Tuning a minibinder against a bacterial N-acetyltransferase domain

The target is a bacterial N-acetyltransferase domain-containing protein, possibly just one domain of it. Its site combines a glycine-rich loop flanked by basic residues with a neighbouring helix rich in aromatic side chains.

Target sequence: MIIEPVDDISPCHALRRAVFIEEQGISEPEEWDDLDSGAIHLLAYEGQTPLGTARLIIAGTTGKIGRLCVAKSARGTGLGAALVTEACLRLKARGCSRAYLSAQTYAIPFYERLGFTAYGEDYDDAGIPHRDMEKPL

The starting binder, a helical minibinder of 78 residues: QEFVEKMLKAKDTKKLEKLSKLAVSTADEEEENKPFDFIMYFMTDPESAKKGLEAIYDATSKDEEALAEFEKIIKELQ

All structures and outcomes here come from a structure prediction model rather than from measurement, so real binding may differ. Each step makes one or more substitutions in the parent sequence, meaning the best binder so far, and is compared with it.

Step 1. What does K21Y/F36Y do, in the binder's second and third helices?

Prediction: The modelled interaction gets much weaker. In the parent sequence, K21 rests on target P109, and F36 sits among target G80, A81, F110 and Y111. The variant cannot be placed reliably, so contacts cannot tell us which tyrosine is responsible. Neither is kept.

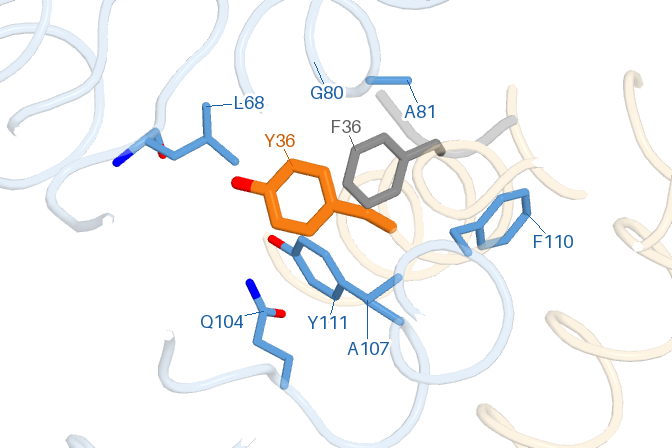
F36Y overlaid on the parent's pose, with the old side chain gray, the new one orange and target residues, including G80, A81, F110 and Y111, blue. Each close-up shows one of several predicted models, with close polar atoms joined by dashes; a bond that most other predictions lack is treated as absent in the text.

Step 2. How does K34N, in helix 3, fare?

Prediction: It underperforms badly in silico and is dropped. K34 lies against G76 and T77 of the target's glycine-rich loop. The model finds no dependable binding position for the variant, leaving the cause open.

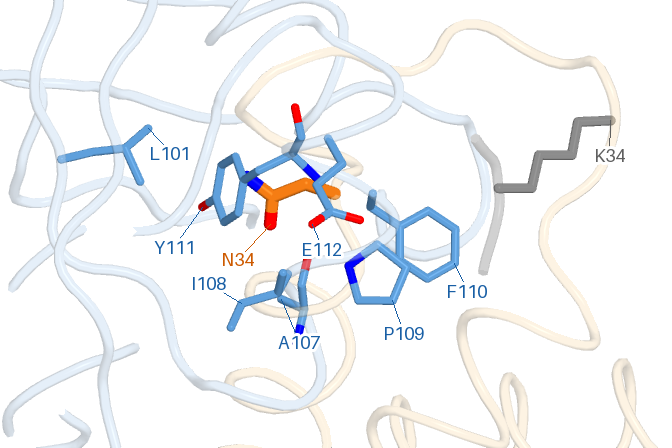
K34N overlaid on the parent's pose, with target residues including P109, F110 and Y111.

Step 3. What follows from P35I, in helix 3?

Prediction: The binder is predicted to bind much more tightly, and P35I enters the parent sequence. Both residues touch target F110, but isoleucine may cover the ring better, and its backbone NH, which proline lacks, may steady the helix. Elsewhere, binder E32, D45 and E47 gain packing against target F110, E23 and K72 respectively, while binder E17 leaves target P109 and binder F42 leaves target Y106.

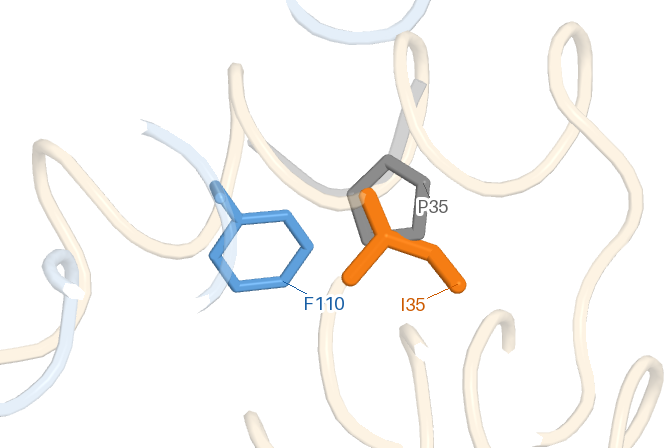
P35I with target F110.

Step 4. What about L16M/D58N, in helices 2 and 4?

Prediction: The pair is expected to enhance affinity, and both are carried forward. M16 meets target Y106, as leucine did, while position 58 makes no lasting target contact in either form. Binder E17 gains target T105 and P109, binder F42 returns to target Y106, and binder I39 loses target A107. Flexible methionine may fit the ring better, but neither substitution can be credited alone.

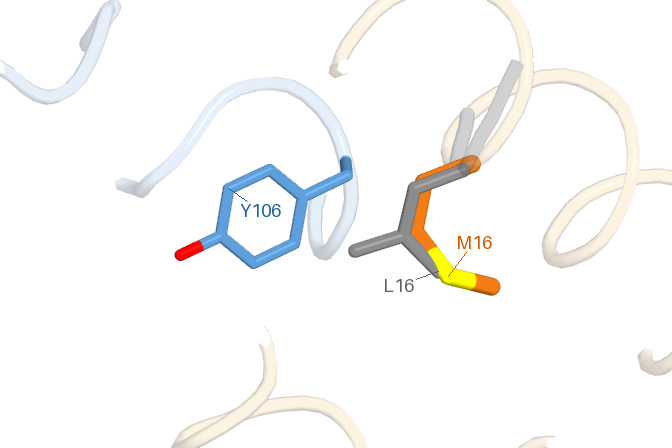
L16M with target Y106.

Step 5. What does K34Q/F38Y do in helix 3?

Prediction: Modelled binding is essentially unchanged, so the parent sequence stays. Q34 keeps the lysine's contact with target G76 but loses T77. Y38 lies on target R75 and G76 like the phenylalanine, adding a hydrogen bond to the R75 backbone.

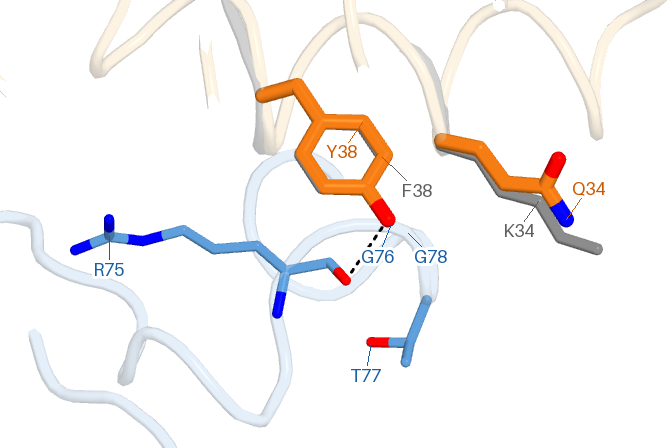
K34Q/F38Y with target R75, G76, T77 and G78.

Step 6. How does D45W, in the loop after helix 3, fare?

Prediction: This variant is predicted to bind far more weakly and is discarded. D45 forms salt bridges with target K72 and R75, despite lying near the acidic target E23. Tryptophan touches the same residues but carries no charge, so the lost bridges probably explain the drop, perhaps together with its bulk.

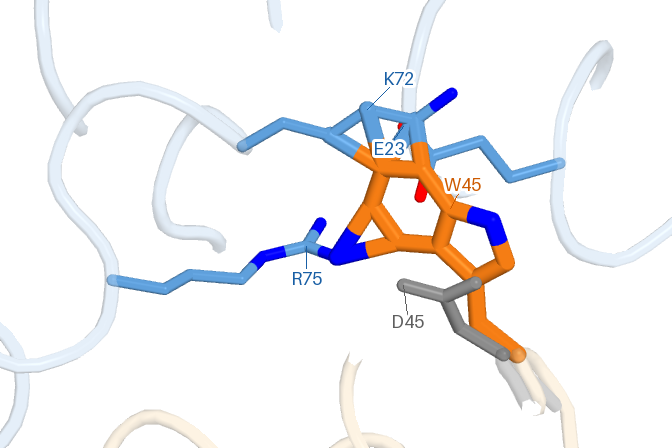
D45W with target E23, K72 and R75.

Step 7. What does F38Y do alone?

Prediction: It performs on a par with the parent sequence in silico and is not kept. The ring stays against target R75 and G76, and the new hydroxyl bonds to the R75 backbone. That bond may only repay the cost of taking both partners away from water.

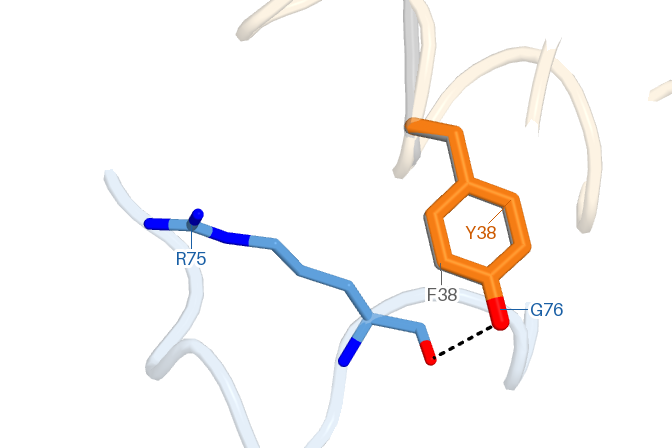
F38Y with target R75 and G76.

Step 8. And K34Q alone?

Prediction: Expected affinity hardly moves, and K34 remains. Glutamine again holds target G76 and lets go of T77. Neither that contact nor the positive charge appears essential, and step 5 was evidently not hiding two opposing effects.

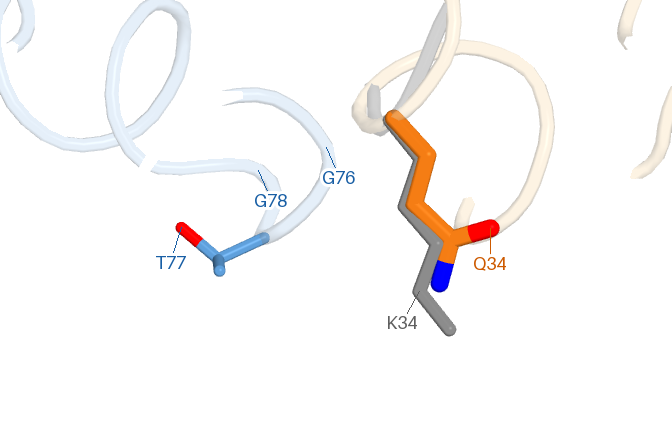
K34Q with target G76, T77 and G78.

Step 9. What follows from E17Y, in helix 2?

Prediction: The modelled interaction holds level, and the parent sequence stands. Glutamate touches target T105, Y106 and P109, whereas tyrosine exchanges T105 for I108. The ring seems to shift the contact area without improving it.

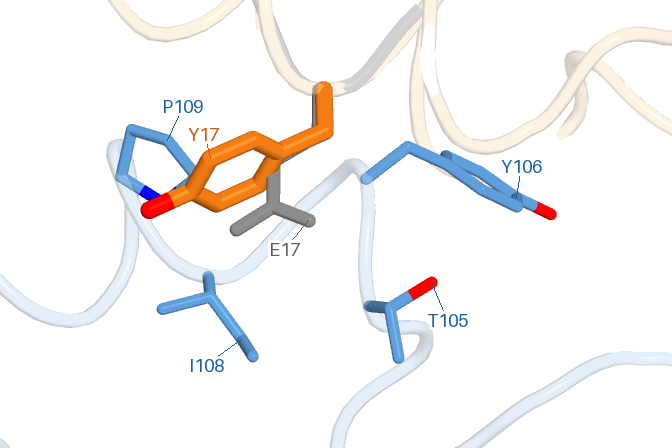
E17Y with target T105, Y106, I108 and P109.

Step 10. What about N33D, in helix 3?

Prediction: No real change in affinity is expected, and it is not adopted. Asparagine and aspartate have similar shapes, and both rest on target A81. The added charge finds no salt-bridge partner on the target.

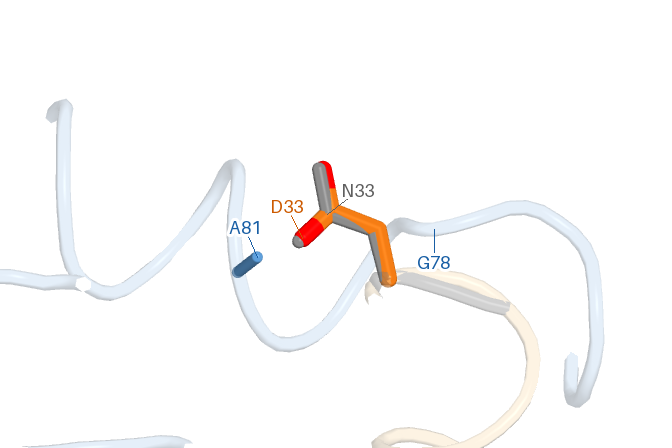
N33D with target G78 and A81.

Step 11. How does V24K, in helix 2, fare?

Prediction: It is expected to reduce affinity, so V24 stays. Valine nestles against target P109, F110 and R113. Lysine keeps only P109 and forms a salt bridge with target E112. Among other shifts, binder K14 pairs with target D122, binder E17 comes close to that same negative charge, and binder K21 loses target P109. The new bridges apparently fail to make up for lost nonpolar packing.

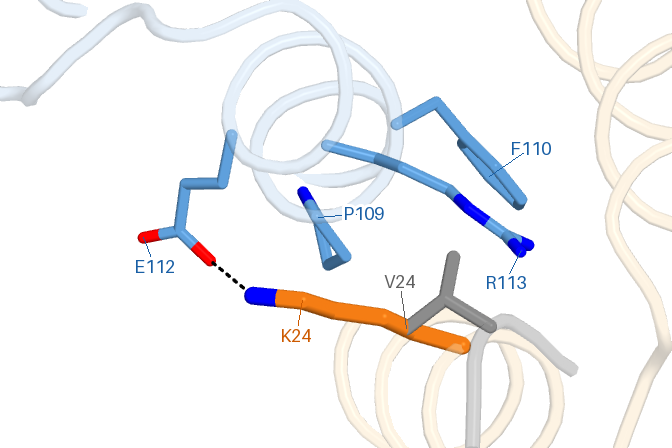
V24K with target P109, F110, E112 and R113.

Step 12. What does K34N do in the current parent sequence?

Prediction: This time predicted binding is about unchanged, and the substitution is left out. Asparagine preserves the contacts with target G76 and T77 and adds a hydrogen bond to the G78 backbone. The contrast with step 2 suggests that background matters, possibly because the neighbouring proline is now isoleucine.

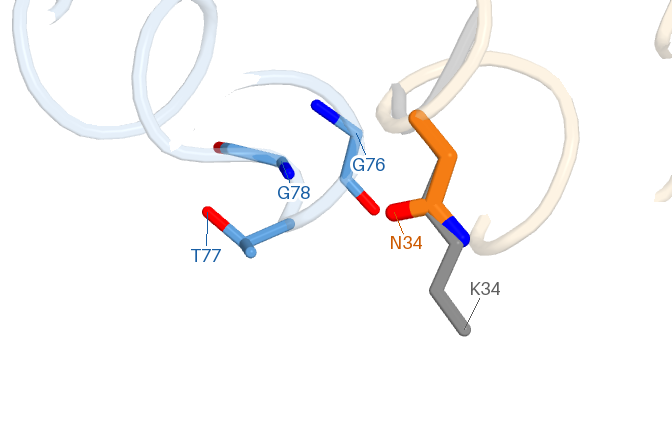
K34N with target G76, T77 and G78.

Step 13. What follows from E17T, in helix 2?

Prediction: The variant roughly matches the parent sequence in silico and does not replace it. The shorter threonine keeps target Y106 but gives up T105 and P109, which suggests that those contacts contribute little.

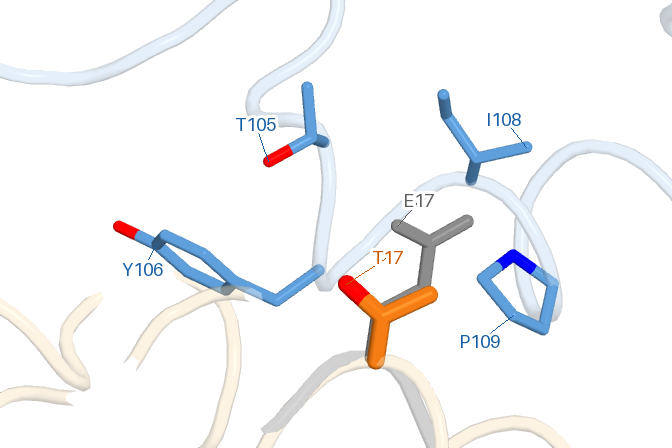
E17T with target T105, Y106, I108 and P109.

Step 14. What does N33D/F38Y do in helix 3?

Prediction: The modelled interaction is about as strong as before, and neither is retained. D33 stays on target A81, while Y38 keeps target R75 and G76 and adds its bond to the R75 backbone. Two individually neutral substitutions remain neutral together.

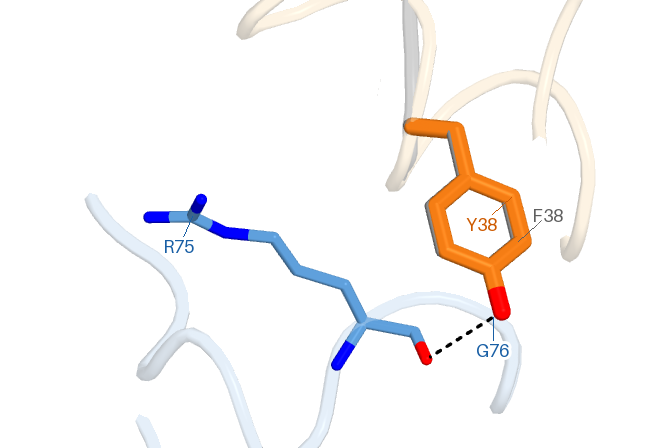
F38Y, from N33D/F38Y, with target R75 and G76.

Step 15. What about Y41Q, at the end of helix 3?

Prediction: Much weaker binding is predicted, and Y41 stays. Tyrosine lies against target V19 and R75 and hydrogen-bonds to the backbone of target V70. Glutamine keeps R75 and bonds to target Q24, but reaches neither V19 nor V70. The site probably rewards a nonpolar ring with a polar tip, and a new salt bridge from binder K14 to target D122 does not compensate.

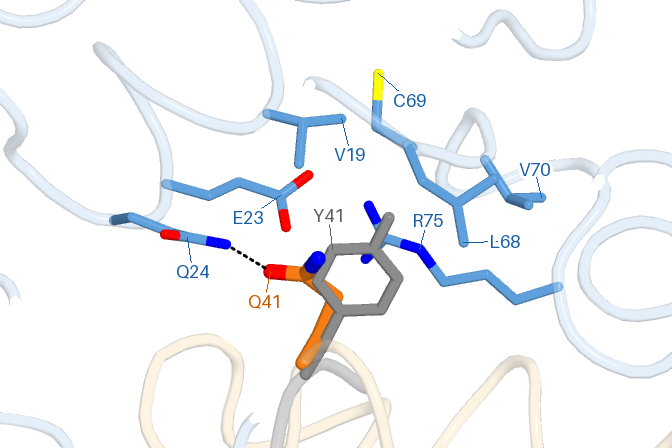
Y41Q with target residues including V19, Q24, V70 and R75.

Step 16. How does K21E, in helix 2, fare?

Prediction: Reversing the charge has little effect on expected affinity, and the parent sequence is unchanged. Both side chains lean on target P109, probably through their methylene groups, which would make the terminal charge unimportant.

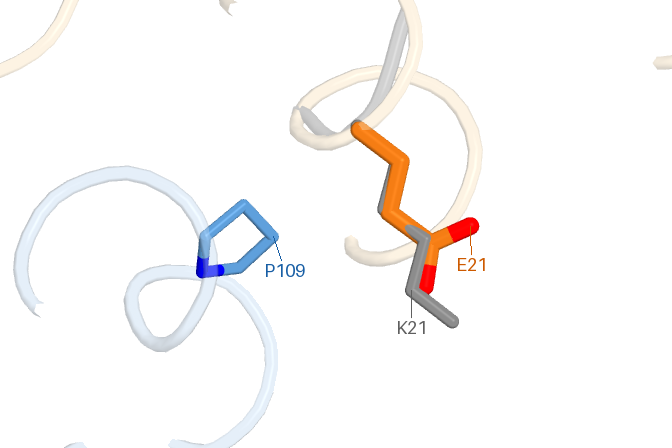
K21E with target P109.

Step 17. What does V24L do in helix 2?

Prediction: It is predicted to bind about as tightly as the parent sequence, which stays. Leucine preserves valine's contacts with target P109, F110 and R113, and its backbone gains a hydrogen bond to R113. Set beside V24K, this suggests that nonpolar character matters more here than exact size.

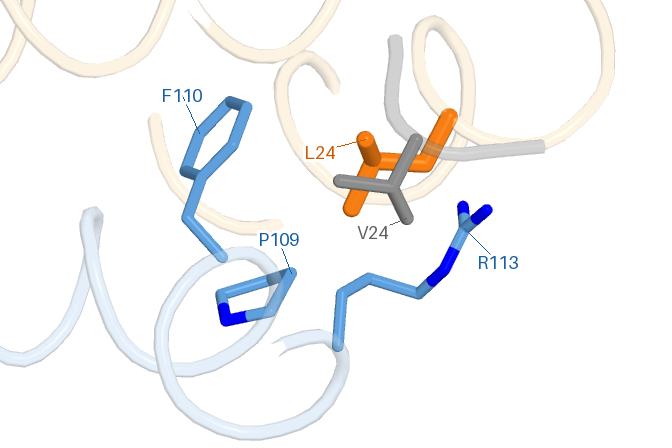
V24L with target P109, F110 and R113.

Step 18. What follows from F36Y alone, in helix 3?

Prediction: Modelled binding stays level, and F36 is retained. Tyrosine occupies the same place among target G80, A81, F110 and Y111, adding a hydrogen bond to Y111. This casts suspicion on K21Y in step 1, but the parent sequence has changed since, so the cause remains unsettled.

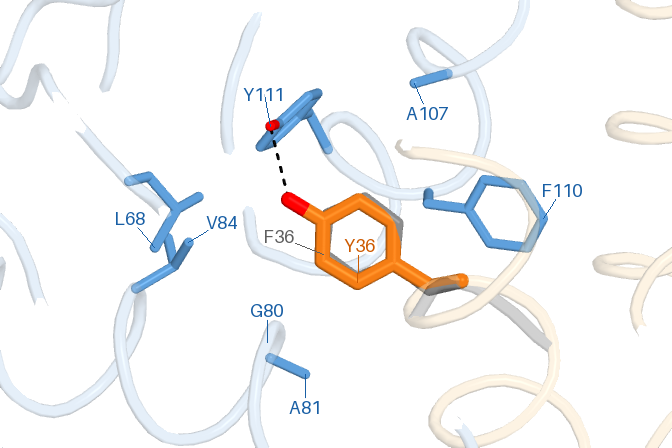
F36Y with target residues including G80, A81, F110 and Y111.

Step 19. What about E32A/F38Y, in helix 3?

Prediction: The pair underperforms in silico and is dropped. E32 touches target F110 and forms a salt bridge with target R113, whereas alanine merely touches R113. Y38 adds its usual bond to the target R75 backbone, and binder I39 regains target A107. Since F38Y alone is neutral, E32A is the likely cause, presumably through the lost bridge and packing.

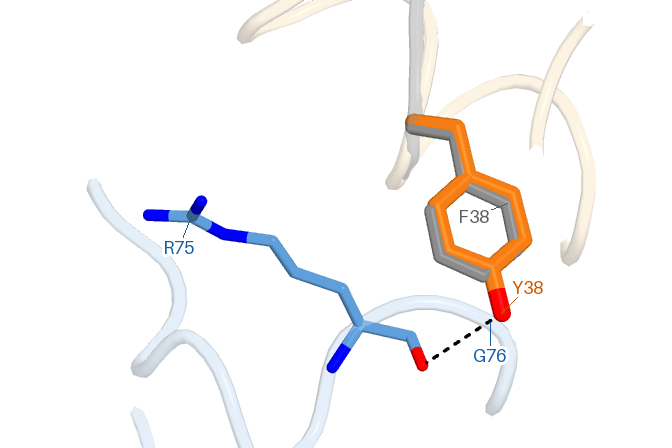
F38Y, from E32A/F38Y, with target R75 and G76.

The best design overall is L16M/P35I/D58N, reached in step 4. Its interface is modelled with confidence, and it is predicted to bind much more tightly than the starting binder.

Final sequence: QEFVEKMLKAKDTKKMEKLSKLAVSTADEEEENKIFDFIMYFMTDPESAKKGLEAIYNATSKDEEALAEFEKIIKELQ

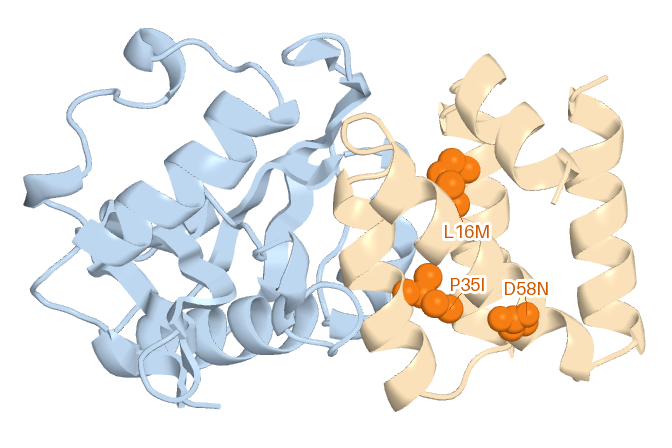
The final complex, with the target pale blue, the binder pale orange and the L16M/P35I/D58N side chains as orange spheres.

What does this target want from a binder? Along its aromatic helix, the predictions favor nonpolar side chains: isoleucine over proline at binder position 35 against target F110, valine or leucine at 24 against target P109 and F110, and phenylalanine or tyrosine at 36 beside target Y111. Binder M16, on target Y106, is favored as part of a pair with N58.

Around that patch, the predictions favor acidic residues facing the target's basic ones, with binder E32 at target R113 and binder D45 at target K72 and R75. They also favor tyrosine at binder position 41, reaching target V19 and the V70 backbone. Binder D37 hydrogen-bonds to the target backbone from G76 to G80, and binder S20 to that of Y106. Both look worth preserving, though neither is tested.

Binder positions 17, 21, 33, 34 and 38 tolerate the substitutions tried in the final background, and extra hydrogen bonds at 34, 36 and 38 bring no clear predicted gain. The predictions argue against lysine at 24, giving up the tyrosine at 41 for glutamine, and removing the acid at 45 or, probably, at 32.